# Shaping a minibinder against the Vsr endonuclease

A glutamate stands midway along an exposed helix of the bacterial DNA mismatch endonuclease Vsr, with valines on either side. It offers a binder both a charged tip to pair with and a short hydrocarbon stem to rest against. A 69-residue minibinder facing this helix was mutated step by step, always from the running best. All structures and changes in binding came from computation, not experiment.

Target sequence: MPAPAKLLAPPASNEAVRKSMKGNKRSNTKPELLVRERLRAAGLTGYRLQWKVPGHPDVAWPGKRVALFVNGCFWHRCPHCKPSMPKSNVEYWVVKFERNVERDERSRAALEELGWTVHVIWECQLKKKTIDDTFAALLPALAEELGKELKGI

Starting binder: QLDFSILARAGIRYAAQGEDGFRWFVEPLPRVLRSERFREALRRYIRTGSPREARDARRLLEAAERASQ

That glutamate, target E98, initially met I6, R9, A10 and R13 of the binder's first helix. Binder L7, F25, P28 and L29 covered the patch formed by target V90, V94 and V95, while binder L2 and V32 lay against target E91. Every mutation below belongs to the binder, and every residue numbered above 69 to the target.

## Step 1: Q1D+I6V

Q1, at the amino terminus, had no stable target contact, whereas I6 rested against V95, E98 and R99. Predicted binding was essentially unchanged, and the starting design stayed. D1 remained free, and the shorter V6 kept V95 and E98 but lost R99, suggesting that this last contact was dispensable.

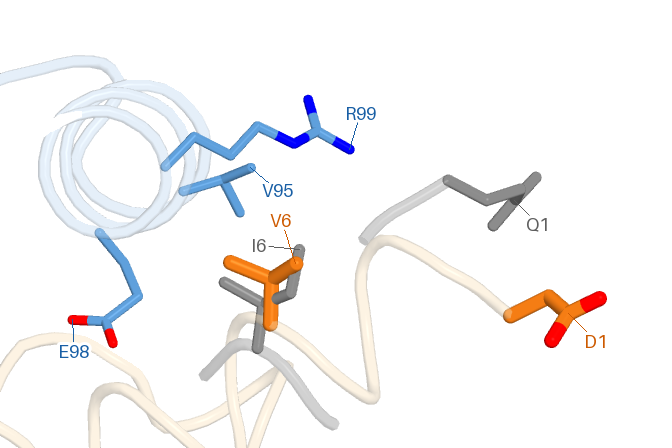
I6V and Q1D with target V95, E98 and R99, showing old side chains in gray, new ones in orange and target residues in blue. These views use one predicted model apiece and draw its polar contacts as dashes; the text counts only contacts that most of the models share.

## Step 2: Q1D+D56H

Neither Q1 nor D56, in helix 5, engaged the target. The pair was predicted to strengthen binding and became the running best. The new residues also stayed off the interface, but binder R9 switched its salt bridge from E102 to E105, and R13 lost its bridge to E105. These shifts did not clearly explain the gain.

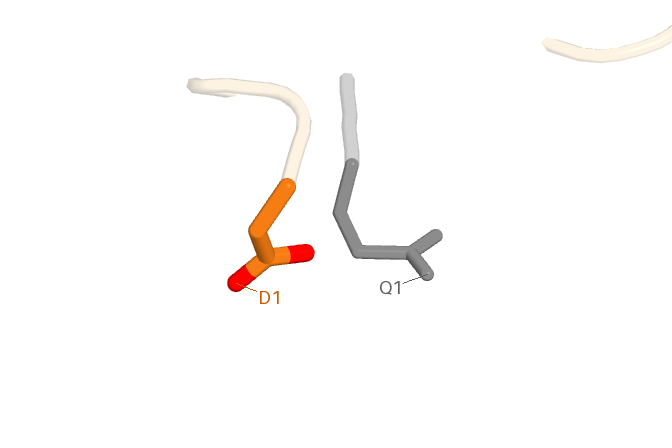
Q1D, with no target residue near enough to draw.

## Step 3: L33M+R52S

L33 in helix 3 and R52 in helix 5 both lacked lasting contact with Vsr. By the model, the variant was more likely to bind, so both mutations were carried forward. Neither M33 nor S52 found a target partner, leaving the improvement unexplained.

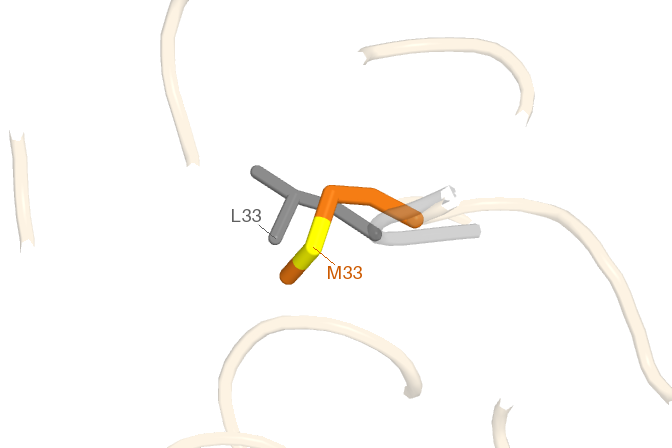
L33M, with no target residue close by.

## Step 4: I6V+L29P

I6 touched V95, E98 and R99, while L29, in the loop after helix 2, covered V90 and E91. The model made this variant far less likely to bind, and it was dropped. No reliable complex emerged. Since I6V had been tolerated in step 1, proline was the likelier cause, perhaps because it restricts the backbone and lacks leucine's reach.

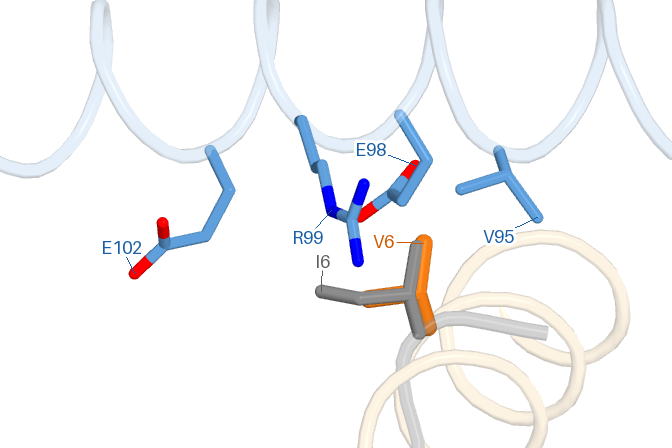
I6V beside target V95, E98, R99 and E102.

## Step 5: L2F+A10I

L2, in the opening loop, leaned on E91, and A10 sat against E98. Enlarging both was predicted to weaken binding greatly, leaving the running best in place. The binder could not be positioned with confidence. A branched isoleucine may have crowded the space between the helices, although phenylalanine could also have contributed.

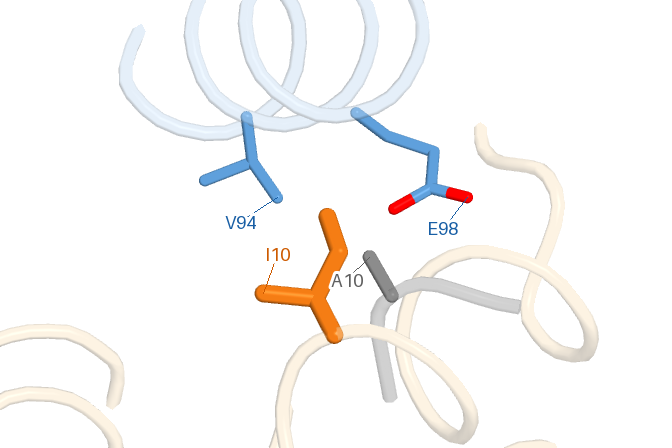
A10I beside target V94 and E98.

## Step 6: F4Y+P28S

F4 in helix 1 had no regular target partner, and P28 in helix 2 rested on V90. Predicted binding strengthened, and the variant became the running best. Y4 stayed off the target and S28 only grazed V90, but binder W24 gained contact with V90 and V94, and R13 regained its bridge to E105. Removing proline may have let helix 2 settle its tryptophan onto the valines, though neither mutation was tested alone.

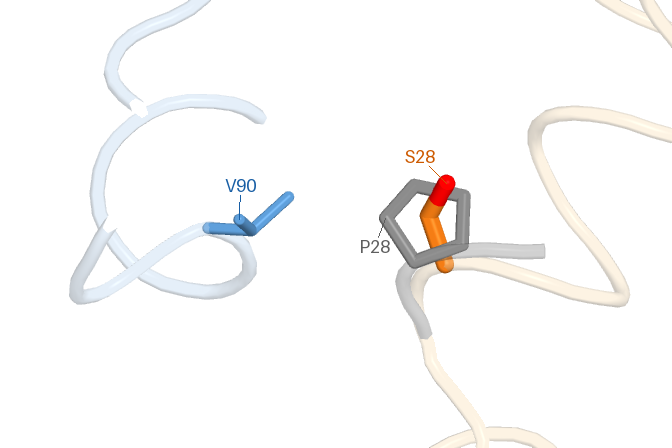
P28S beside target V90.

## Step 7: L7I+R13F

In helix 1, L7 covered V94 and V95, while R13 lay along E98 and V101 and formed salt bridges with E98 and E105. Binding became much less likely in the model, and the pair was discarded. There was no dependable structure to inspect. Phenylalanine cannot form salt bridges, which offered one explanation; isoleucine's different branching offered another.

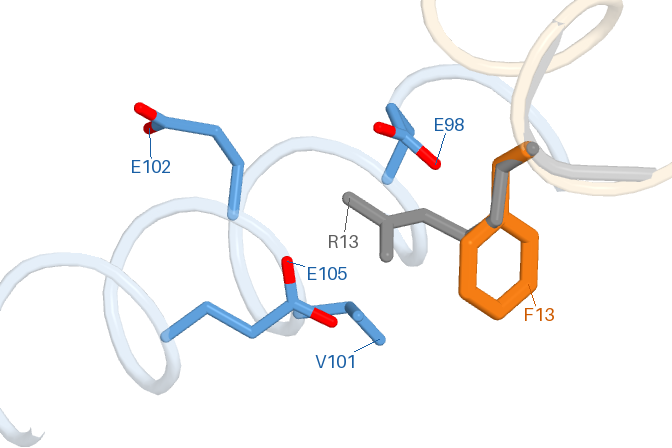
R13F laid onto the earlier pose, with target E98, V101, E102 and E105.

## Step 8: D3P+R9Y

In the running best, loop residue D3 paired with R99, and R9 bridged to E98 while lying against it and E102. A large weakening was predicted, so neither mutation was kept. The binder shifted, with P3 meeting target P4 and V95, and Y9 scarcely reaching E98. Losing two complementary charges plausibly loosened the alignment of helix 1.

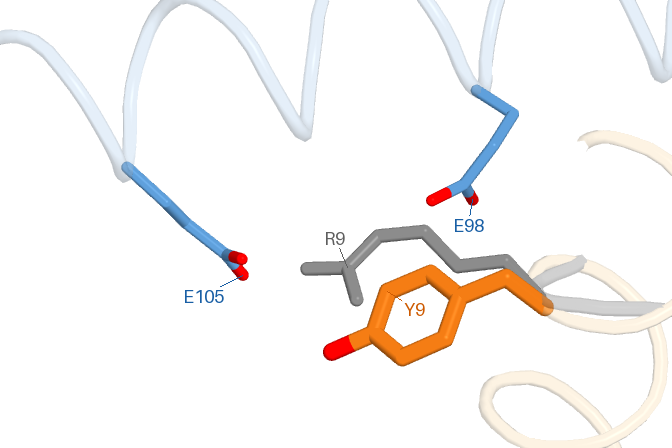
R9Y with target E98 and E105, the old binder laid onto the new pose.

## Step 9: L2I+R13M

L2 contacted E91, and R13 spanned E98, V101 and E105. This variant was far less likely to bind, by the model, and was set aside. Its placement was uncertain. Methionine is long and flexible but uncharged, so the result hinted that position 13 needed more than packing, although L2I confounded the comparison.

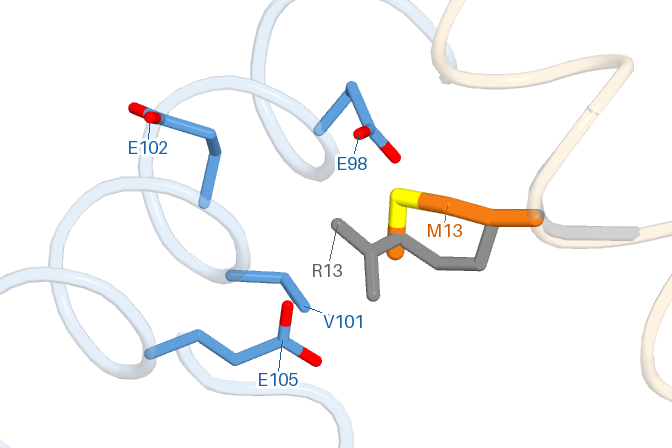
R13M laid onto the earlier pose, with target E98, V101, E102 and E105.

## Step 10: D3V+R31M

D3 formed a salt bridge with R99, and R31 in helix 3 formed one with E91. Computed binding held about level, and the running best stood. V3 merely brushed V95, M31 had no steady partner, and binder L2 slipped off E91. These peripheral bridges apparently added little, as is common when water competes for exposed charges.

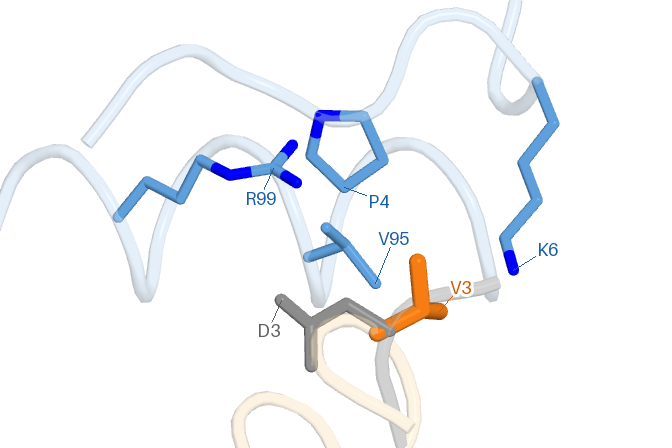
D3V with target P4, K6, V95 and R99, the old binder laid onto the new pose.

## Step 11: L2F+L29F

Both leucines touched E91, and L29 also met V90. The aromatic pair was predicted to weaken binding sharply and was not retained. F29 reached V90, E91 and V94, but F2 lost hold of the target. The D3–R99 bridge and the L7–V94 and V32–E91 contacts also disappeared, suggesting that the rings were accommodated at their neighbours' expense.

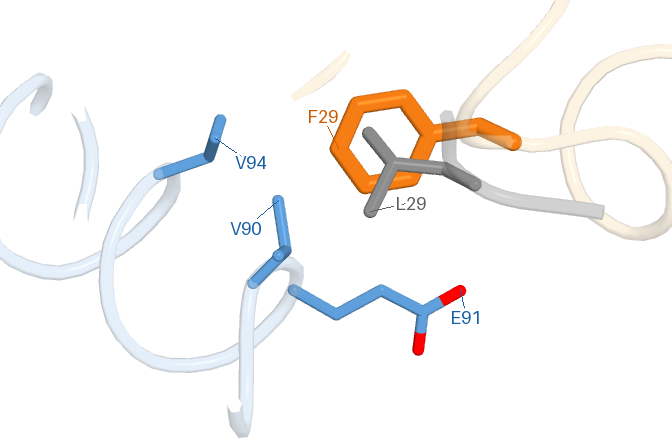
L29F beside target V90, E91 and V94.

## Step 12: L2M+A10I

L2 lay against E91 and A10 against E98. Modelled binding was much weaker, so the running best remained. M2 preserved the E91 contact, and I10 touched V94, V95 and E98. However, binder L7 lost V94, and R9 stopped packing against E98 and E102 despite gaining a bridge to E102. As in step 5, bulk at position 10 may have disturbed the close fit of helix 1.

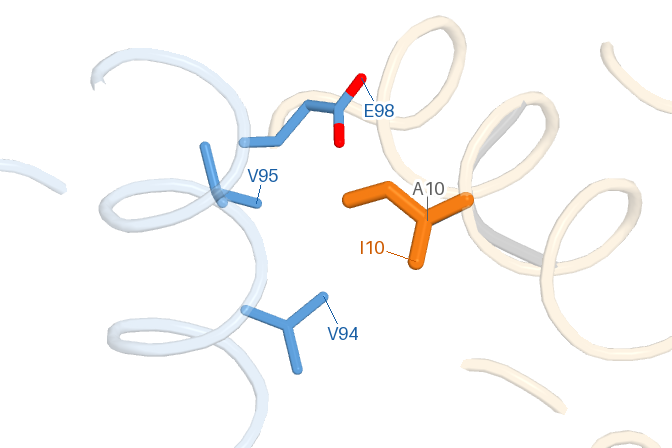
A10I with target V94, V95 and E98, the old binder laid onto the new pose.

## Step 13: R13Q+L29A

R13 paired with E98 and E105 across V101, while L29 covered V90 and E91. The predicted likelihood of binding fell steeply, and both mutations were dropped. No trustworthy arrangement was found. Glutamine removed a charge and alanine removed hydrophobic surface, so either end of the interface could have suffered.

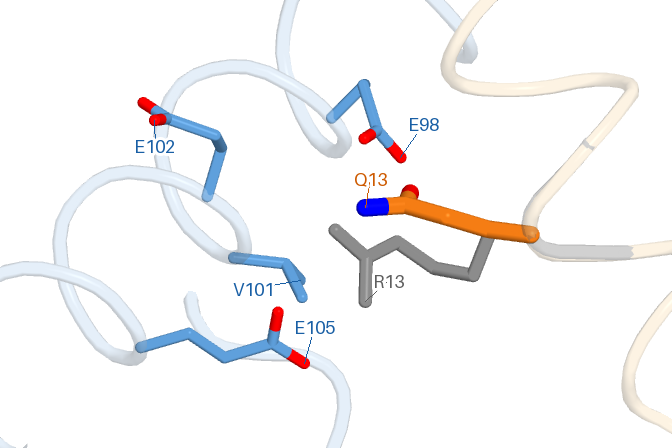
R13Q laid onto the earlier pose, with target E98, V101, E102 and E105.

## Step 14: A10L+W24Y

A10 faced E98, and W24 in helix 2 spread over M85, V90 and V94. According to the model, the variant was much less likely to bind, and it went no further. Its contacts could not be assigned reliably. Leucine may have crowded E98, or tyrosine may have covered the hydrophobic patch less fully than tryptophan.

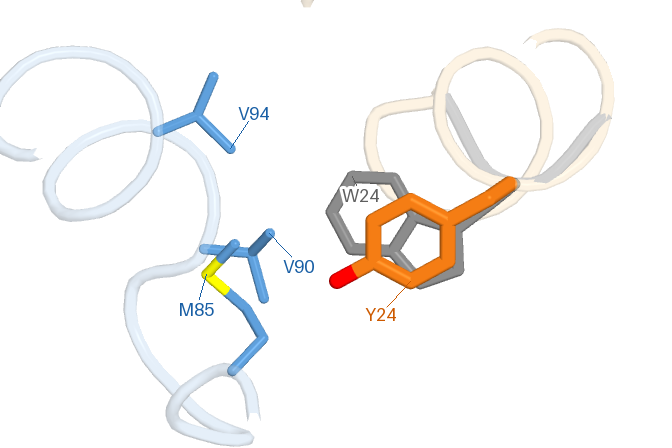
W24Y laid onto the earlier pose, with target M85, V90 and V94.

## Step 15: D3S+T48K

D3 bridged to R99, whereas T48 in helix 4 made no persistent target contact. Expected binding stayed about the same, and the pair was not adopted. S3 only skimmed V95, and K48 remained unengaged. Together with step 10, this suggested that the bridge to R99 was optional.

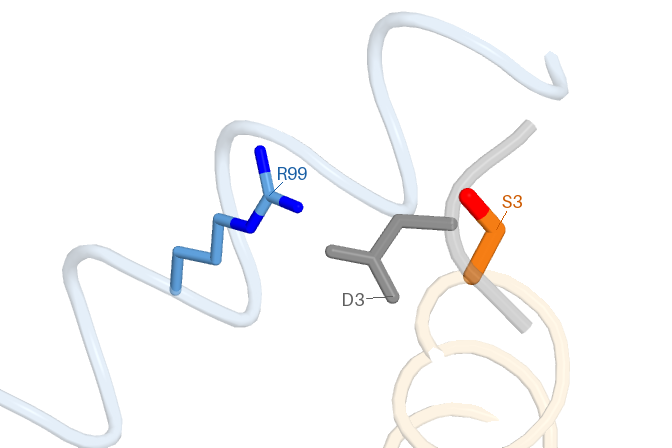
D3S beside target R99.

## Step 16: I6V+T48E

I6 sat against V95, E98 and R99, and T48 lay off the interface. The mutations were predicted to strengthen binding and entered the running best. V6 kept all three partners, while E48 gained none. The contacts did not explain the gain. I6V had brought no evident benefit in step 1, so the added negative charge or the changed background may have mattered.

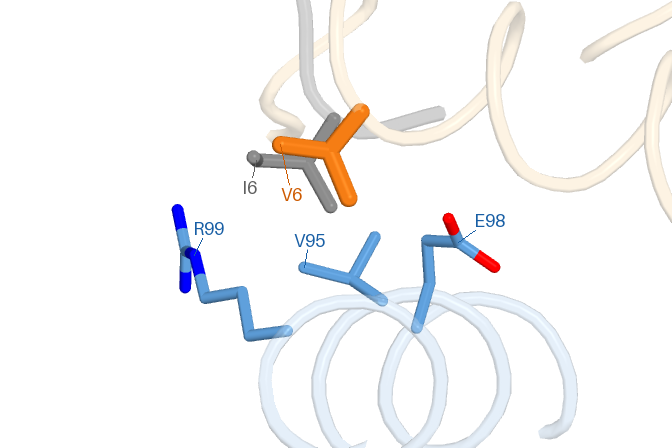
I6V beside target V95, E98 and R99.

## Step 17: D3W+R13K

D3 paired with R99, and R13 bridged E98 and E105 while touching V101. Predicted binding weakened greatly, and the running best was kept. The binder adopted a different pose: W3 lay against M85, V94 and F97 and hydrogen-bonded to E98, while K13 paired with E91. Lysine may have been a poor substitute for arginine's broad charged group, or the new tryptophan may have favored a competing arrangement.

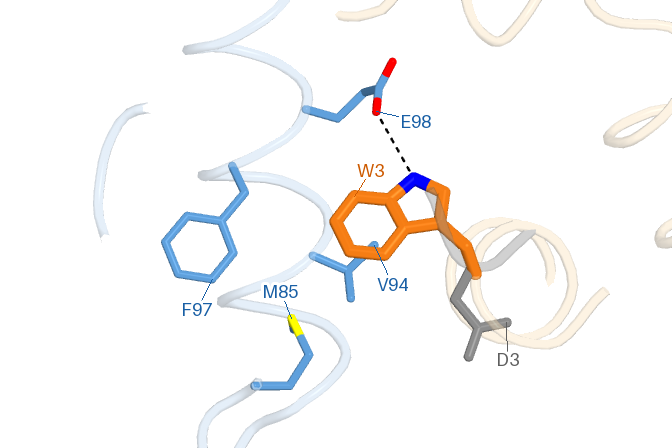
D3W with target M85, V94, F97 and E98, the old binder laid onto the new pose.

## The final design and what Vsr wants from a binder

The overall best came from step 16 and carried Q1D+F4Y+I6V+P28S+L33M+T48E+R52S+D56H. By the model, it was far more likely to bind than the start, and its interface was confidently predicted.

Final binder: DLDYSVLARAGIRYAAQGEDGFRWFVESLPRVMRSERFREALRRYIREGSPSEARHARRLLEAAERASQ

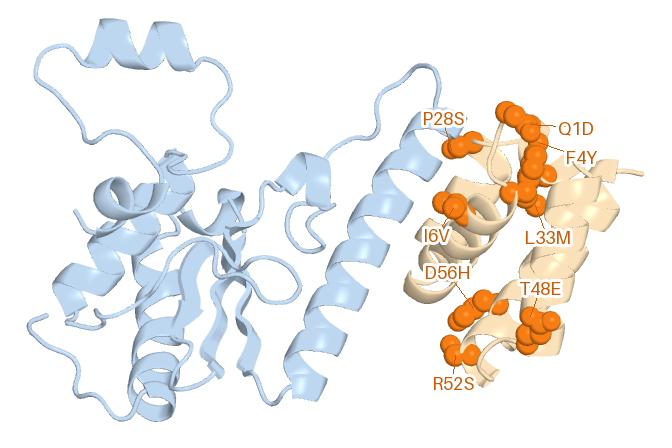
The final complex, with the target pale blue, the binder pale orange and side chains that differ from the start as orange spheres.

The predictions favored a binder helix that surrounded target E98: arginines at positions 9 and 13 for the acidic stretch of E98, E102 and E105, a small alanine at 10, and aliphatic residues at 6 and 7 around V95. Alongside it, they favored tryptophan at 24 over M85, V90 and V94, leucine at 29 over V90, E91 and V94, and leucine at 2 against E91. Salt bridges from binder positions 3 and 31 appeared expendable.

Because mutations came in pairs, these preferences remain inferences. The gains came with changes mostly outside the interface or at its edge. The predictions argued against replacing either central arginine, enlarging position 10, or exchanging the tryptophan and leucines that already fitted the target.